# Nanobody substitutions against TeaD

The target is the TRAP-T-associated universal stress protein TeaD from Eubacteriales.

Target sequence: MYKKALIALDGSAPSFRAVEAAIKMTGSIGEISLIYVVNLPHVNAPADGQIMDFFPPQYYKELTKTAQEVLDKAEQMLAPYHKTTKIIESGPPAETILHIAEKDHYDLIIMGSRGLNSIQKLFLGSVSNKVLSLAQPAVLLVK

Starting nanobody, numbered sequentially: QVQLQESGGGLVQAGGSLRLSCAASGNYQLRFLMGWYRQAPGKEREFVAAIISVVETKYADSVKGRFTISRDNAKNTVYLQMNSLKPEDTAVYYCASILLDYWGQGTQVTVSS

Predicted structure:
Amino acid sequence: MYKKALIALDGSAPSFRAVEAAIKMTGSIGEISLIYVVNLPHVNAPADGQIMDFFPPQYYKELTKTAQEVLDKAEQMLAPYHKTTKIIESGPPAETILHIAEKDHYDLIIMGSRGLNSIQKLFLGSVSNKVLSLAQPAVLLVK
Amino acid sequence: QVQLQESGGGLVQAGGSLRLSCAASGNYQLRFLMGWYRQAPGKEREFVAAIISVVETKYADSVKGRFTISRDNAKNTVYLQMNSLKPEDTAVYYCASILLDYWGQGTQVTVSS
Repeated sequence: MYKKALIALDGSAPSFRAVEAAIKMTGSIGEISLIYVVNLPHVNAPADGQIMDFFPPQYYKELTKTAQEVLDKAEQMLAPYHKTTKIIESGPPAETILHIAEKDHYDLIIMGSRGLNSIQKLFLGSVSNKVLSLAQPAVLLVK
Repeated sequence: QVQLQESGGGLVQAGGSLRLSCAASGNYQLRFLMGWYRQAPGKEREFVAAIISVVETKYADSVKGRFTISRDNAKNTVYLQMNSLKPEDTAVYYCASILLDYWGQGTQVTVSS
């Protein structure tokens, strides 16, 4: 019995298969959180309310909209089985997933073995490889 | 549809401390580009502090070293710890989701001499 699982999504087919894997484990997982990590461009200077002016507002809206759409789809898939929490974070994806899993006491991480930007010849994408290598809780990688 | 509710404002003597809270609710926990702005009477609203990402925060120069922004993920709440308060910090403080242009109603902070 896993008490709290973190499912990492990036909109790729393997990330949605990770959601399907969680559905198959419905009786074995207590709480589920869904996370999408956005990787914002570097913001080097504080602004007096003008942080958005450094990049076009449409860029930020599109980035957030994609995250919301991916998380909504995953939530809809899980709705017959679990209530979920939808989380949007910013930062380097692997480091962010590892940090959240530790800080918020997740005992299971579920993710696709490869993401949107993976080289097809690689066995694991860079994010999944780093999470598997460094995570303290159990990691389920889904092809 | 994010709702933001500030609390923790009040009257404090110069040199004192206050902790502001911003409880967020909505369909998503948006945990980046969350911040605080303030507006003194007769002045424009100005940036105070923001959480940019899991590891990055930004502060206005006028508050660096005195104010600390943080977050409690379980409560979906952002905090502004304000130390060494000065009369110049007197303002209405607003919590904001900077990316989505959502704002709280504001909480008054008054620093007396």

All structures and outcomes here are computed predictions, not laboratory measurements.

## 1. F32H

Problem: In the starting design, our first reference, CDR1 residue F32 rests against target V38, L40, I88, E89 and S90. What does F32H do to predicted affinity?

Solution: It reduces it sharply. The binder moves, and histidine holds only target E89, with hydrogen bonding. A smaller, polar ring probably covers the hydrophobic patch poorly.

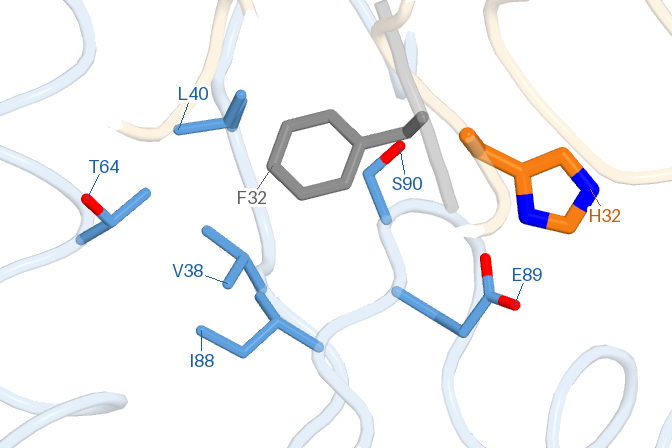
F32H (old side chain gray, new orange) with target V38, L40, I88 and E89 (blue). The close-ups each come from a single predicted structure, whose polar contacts are dashed; some don't hold up in repeat predictions, and the text doesn't count them.

## 2. F32K

Problem: Binder F32 meets the target's nonpolar V38, L40 and I88. Is F32K a help, a hindrance or neither?

Solution: A major hindrance to predicted binding. Lysine touches target E89 and hydrogen-bonds to the S90 backbone, but abandons the nonpolar residues as the binder repositions. A flexible, charged chain seems a poor replacement for the ring.

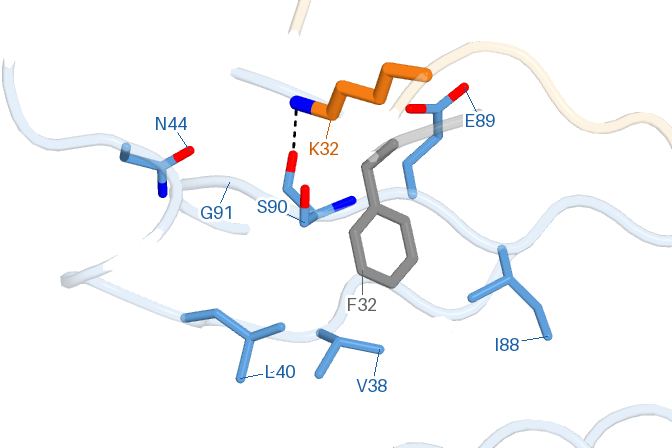
F32K with target V38, L40, I88, E89 and S90.

## 3. S53G

Problem: CDR2 residue S53 only grazes target S90. Is the S53G mutant a weaker or stronger partner?

Solution: Weaker, the prediction says. Glycine grazes the same residue, while binder F47 loses target A47. The local contacts offer no explanation, though glycine may loosen the loop.

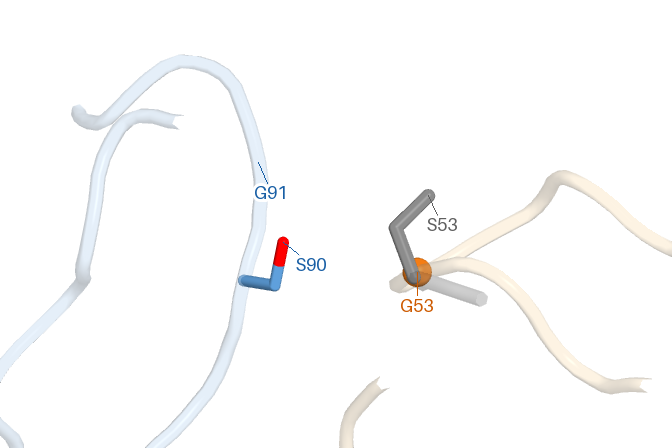
S53G with target S90 and G91.

## 4. Q29H

Problem: CDR1 residue Q29 touches target T85 and I87 and pairs its backbone with strand residues K86 and I88. Would you regret ordering Q29H?

Solution: Probably, as predicted binding gets worse. Histidine keeps these contacts, although binder Y28 loses target L71. The cause is unclear.

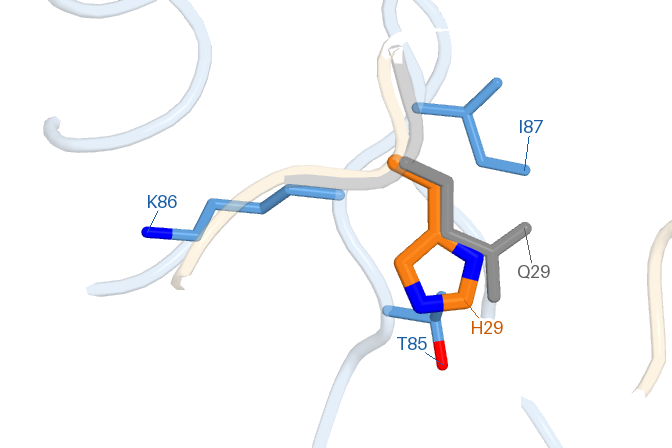
Q29H with target T85, K86 and I87.

## 5. Y28E

Problem: CDR1 residue Y28 lies between a target helix (Q68, L71, D72) and strand (K86, I88), hydrogen-bonding to D72. How does Y28E affect affinity?

Solution: Predicted affinity falls steeply. Glutamate makes only a hydrogen bond to target Q68. It probably cannot fill the groove, and its charge suits nearby target D72 poorly.

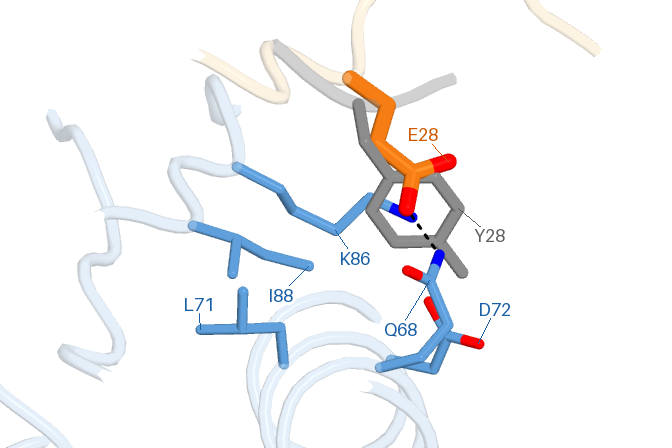
Y28E with target Q68, L71, D72, K86 and I88.

## 6. R31K

Problem: CDR1 residue R31 touches target I87 and E89, pairs its backbone with I88 and forms a salt bridge with D104. What is your verdict on R31K?

Solution: A serious hindrance in the model. Lysine retains target E89 and the salt bridge, but loses I87 and the backbone pairing. Charge alone appears insufficient, and arginine's reach and flat tip may matter.

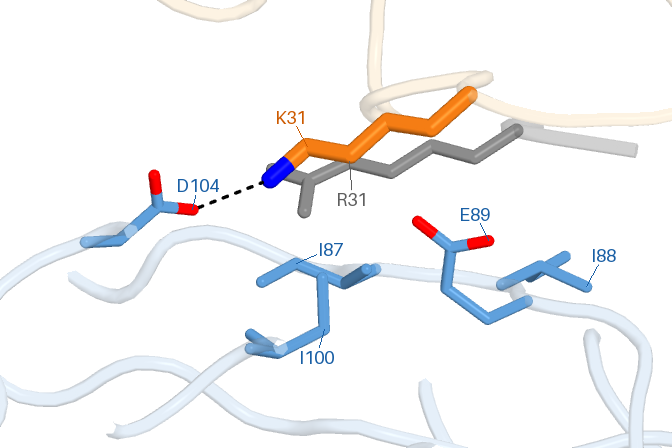
R31K with target I87, I88, E89 and D104.

## 7. Y28G

Problem: Binder Y28 spans the groove from target D72 to I88. Does Y28G make a weaker or stronger partner?

Solution: Far weaker, by prediction. The mutant cannot be placed reliably, so its contacts are unknown. Removing the side chain presumably removes an anchor.

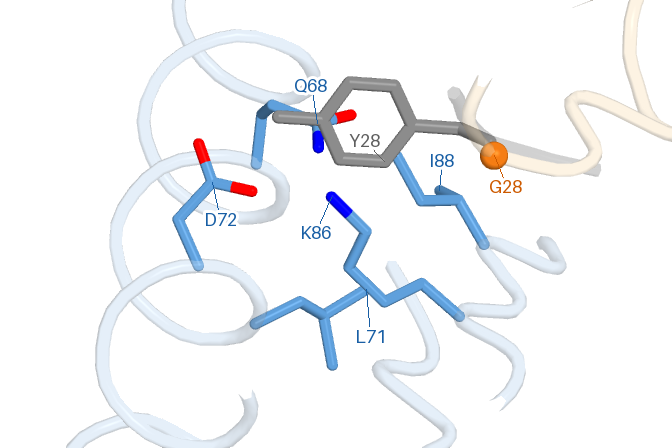
Y28G with target Q68, L71, D72, K86 and I88.

## 8. F32Y

Problem: Binder F32 sits against target V38, L40 and the I88 to S90 stretch. Is F32Y an order you would regret?

Solution: Very likely, since predicted binding is much worse. No dependable binding arrangement emerges. Tyrosine adds only a hydroxyl, so the site may lack room or a polar partner for it.

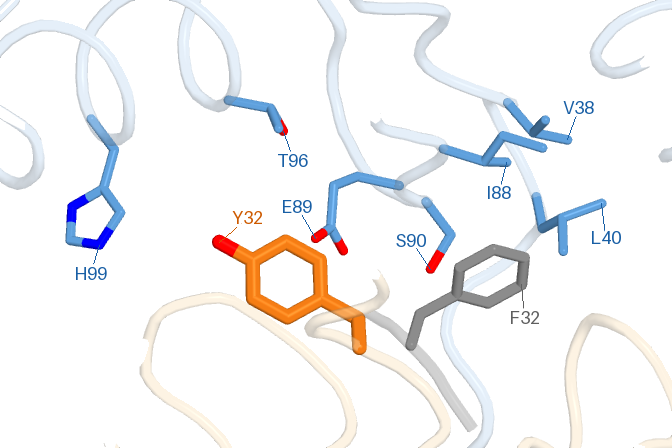
F32Y with target V38, L40, I88, E89 and S90.

## 9. V54Y

Problem: CDR2 residue V54 touches target E89 and helix residues T96 and H99. What does V54Y do to affinity?

Solution: It leaves predicted affinity about the same, and the reference stands. Tyrosine keeps target T96 and H99 but loses E89. This spot seems to accept a larger, mostly nonpolar group without rewarding it.

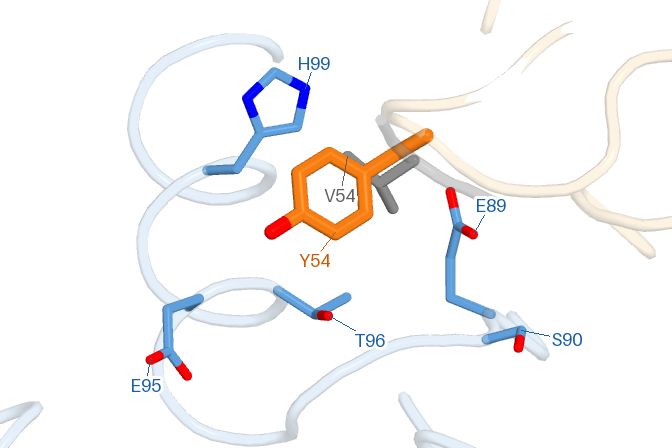
V54Y with target E89, T96 and H99.

## 10. Y59F

Problem: CDR2 residue Y59 has no consistent target contact. Does Y59F help or hinder binding?

Solution: Neither, really, in the prediction, so it is not kept. Phenylalanine also makes no lasting contact, suggesting the hydroxyl contributes little.

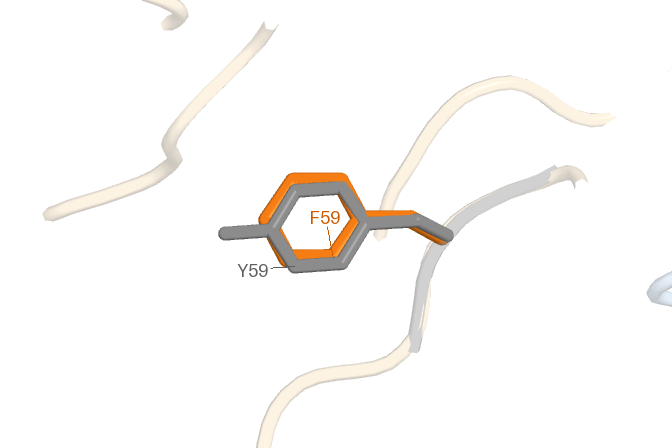
Y59F, with no target residue close enough to draw.

## 11. L100F

Problem: CDR3 residue L100 just brushes T64 on a target helix. Is the L100F mutant a weaker or stronger partner?

Solution: Stronger, the prediction indicates, and it becomes the reference. Phenylalanine rests against target K61 and T64, and binder L99 also gains K61. The larger ring probably reaches nonpolar parts of these side chains that leucine misses.

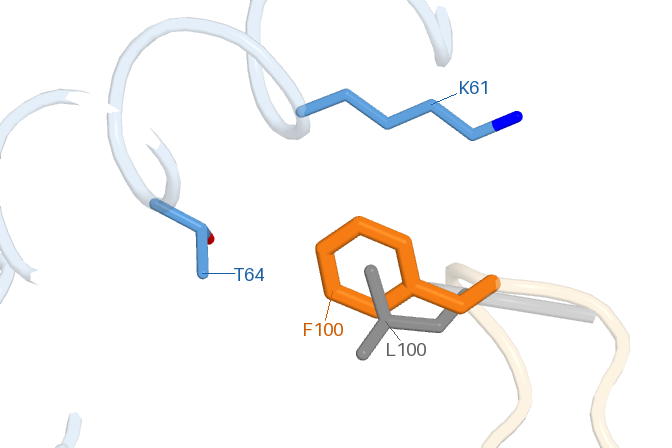
L100F with target K61 and T64.

## 12. L33Y

Problem: CDR1 residue L33 makes only a glancing contact with target I51. Would you regret adding L33Y to the reference?

Solution: No, predicted binding improves, and the new reference carries both L33Y and L100F. Tyrosine contacts target loop residues L40 and V43 and hydrogen-bonds to the V43 backbone. Its ring likely extends the hydrophobic contact beside binder F32, while its hydroxyl finds a partner.

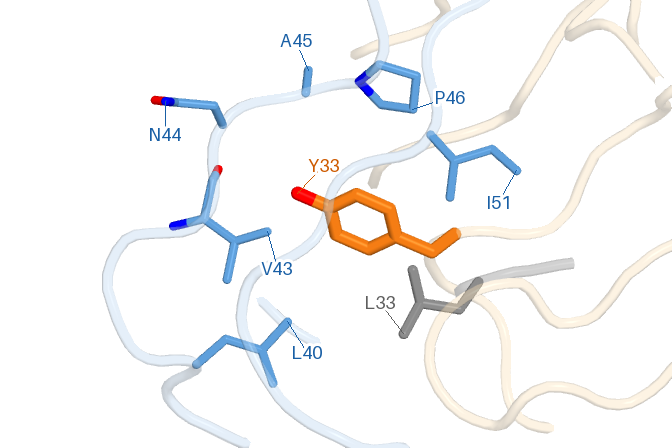
L33Y with target L40, V43 and I51.

## 13. Y28H

Problem: Binder Y28 touches target Q68, L71, D72, K86 and I88. What does Y28H do to affinity?

Solution: It greatly reduces predicted affinity. Histidine keeps most contacts, including a hydrogen bond to target D72, but binder F32 loses target V38 and binder Y33 loses its hydrogen bond. The contacts explain this only partly. Perhaps the smaller ring seats CDR1 less well.

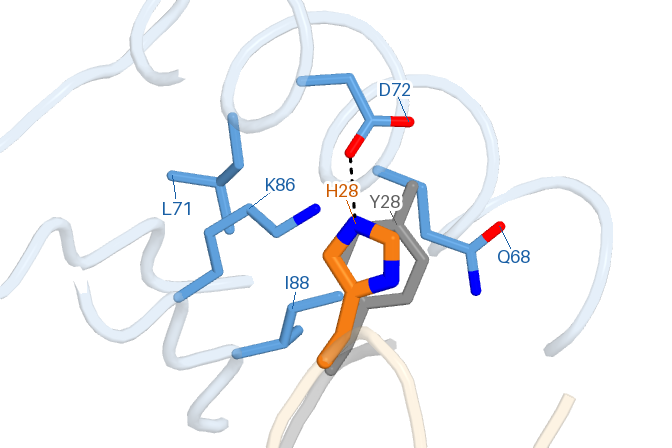
Y28H with target Q68, L71, D72, K86 and I88.

## 14. F32I

Problem: Binder F32 still covers target V38, L40, I88, E89 and S90. Is F32I a help, a hindrance or neither?

Solution: A large predicted hindrance. Isoleucine keeps target I88 to S90 but misses V38 and L40, and the binder settles differently. Given the histidine, lysine and tyrosine mutants, the site appears to need phenylalanine's shape as well as its nonpolar character.

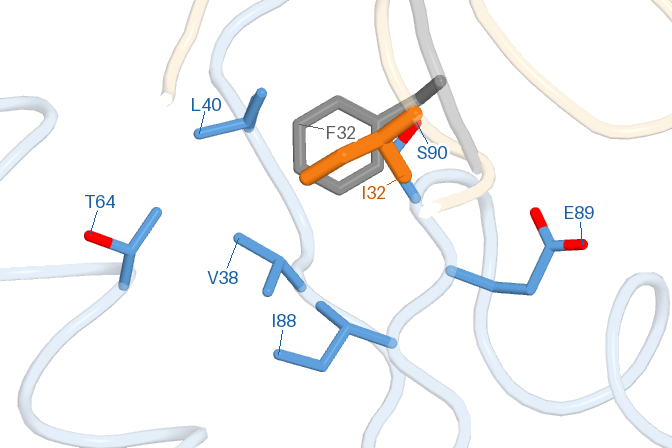
F32I with target V38, L40, I88, E89 and S90.

## 15. V54Q

Problem: Binder V54 now touches target T96, H99 and I100, with a backbone hydrogen bond to H99. Does V54Q make a weaker or stronger partner?

Solution: Weaker, it appears from the model. Glutamine hydrogen-bonds to target E89 and K103 but loses T96 and the backbone bond. Valine and tyrosine both reach T96, so nonpolar contact there may be worth more than the new polar bonds.

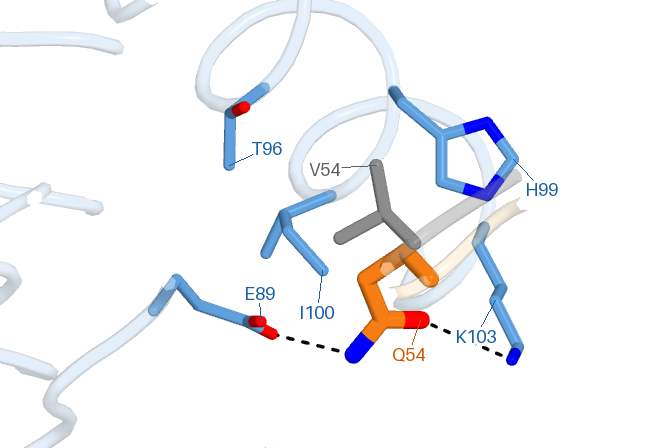
V54Q with target E89, T96, H99, I100 and K103.

## 16. R31I

Problem: Binder R31 links the target's I87 to E89 strand with helix residue D104. Would you regret ordering R31I?

Solution: Probably, because predicted binding drops heavily. Isoleucine makes no consistent target contact. Short and uncharged, it likely cannot bridge strand and helix.

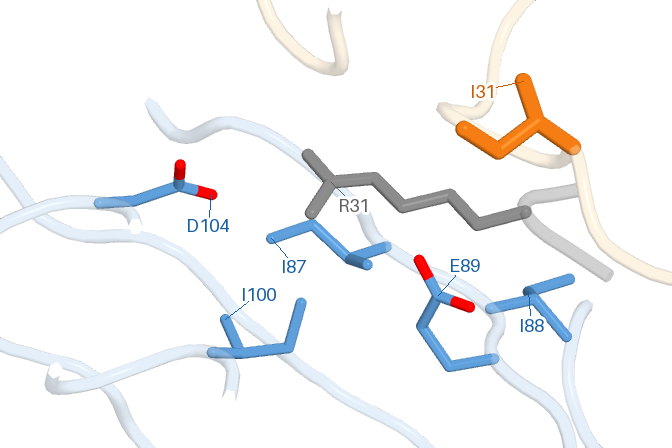
R31I with target I87, I88, E89 and D104.

## 17. R31Y

Problem: Binder R31 lies along target I87 and E89 and pairs with acidic D104. How does R31Y affect affinity?

Solution: It lowers predicted affinity substantially. Tyrosine only skims target I88, and the binder is displaced. Neither bulk here nor lysine's charge seems to replace arginine's combination of shape and charge.

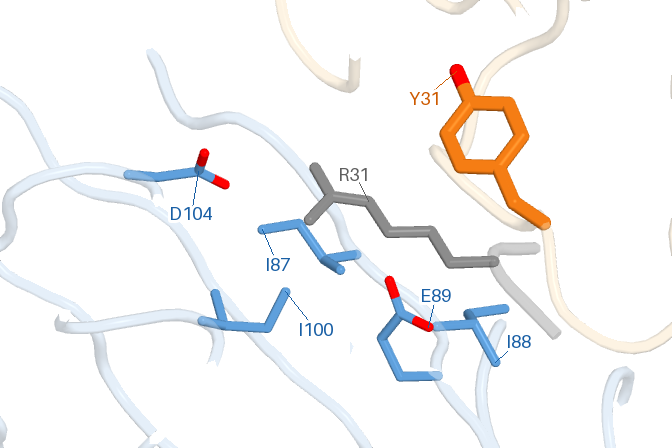
R31Y with target I87, I88, E89 and D104.

## What TeaD wants from a binder

The best design carries L33Y and L100F. It is predicted to bind better than the start, with a confidently modelled interface.

Final sequence: QVQLQESGGGLVQAGGSLRLSCAASGNYQLRFYMGWYRQAPGKEREFVAAIISVVETKYADSVKGRFTISRDNAKNTVYLQMNSLKPEDTAVYYCASILFDYWGQGTQVTVSS

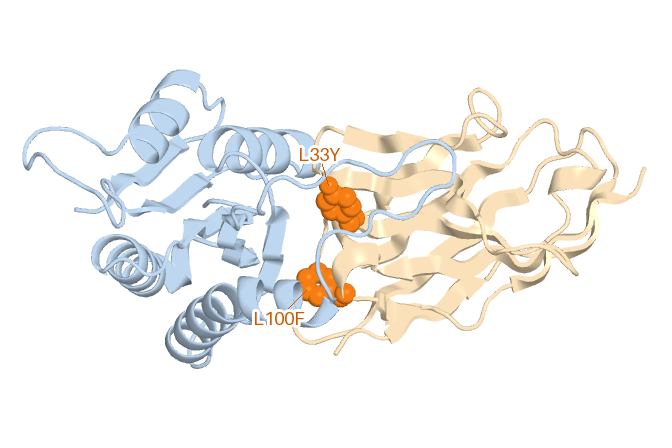
The final complex, with the target pale blue, the binder pale orange and the L33Y and L100F side chains as orange spheres.

The predictions favor an interface built on CDR1, with binder Q29 and R31 pairing their backbones with the target strand at K86 and I88. They favor tyrosine at binder position 28 for the groove by target L71 and D72, arginine at 31 for target D104, and phenylalanine at 32 for target V38, L40 and I88. Every substitution tried at these three positions is heavily penalized, even the conservative ones.

Predicted gains come from placing aromatic rings where leucines hardly reach the target: tyrosine at binder position 33 against target L40 and V43, and phenylalanine at 100 against target K61 and T64. Binder position 54 does best with a largely nonpolar side chain against target T96 and H99, while 59 tolerates losing its hydroxyl. The predictions argue against Q29H, S53G and V54Q, and more broadly against trading well-fitted nonpolar contact for new hydrogen bonds.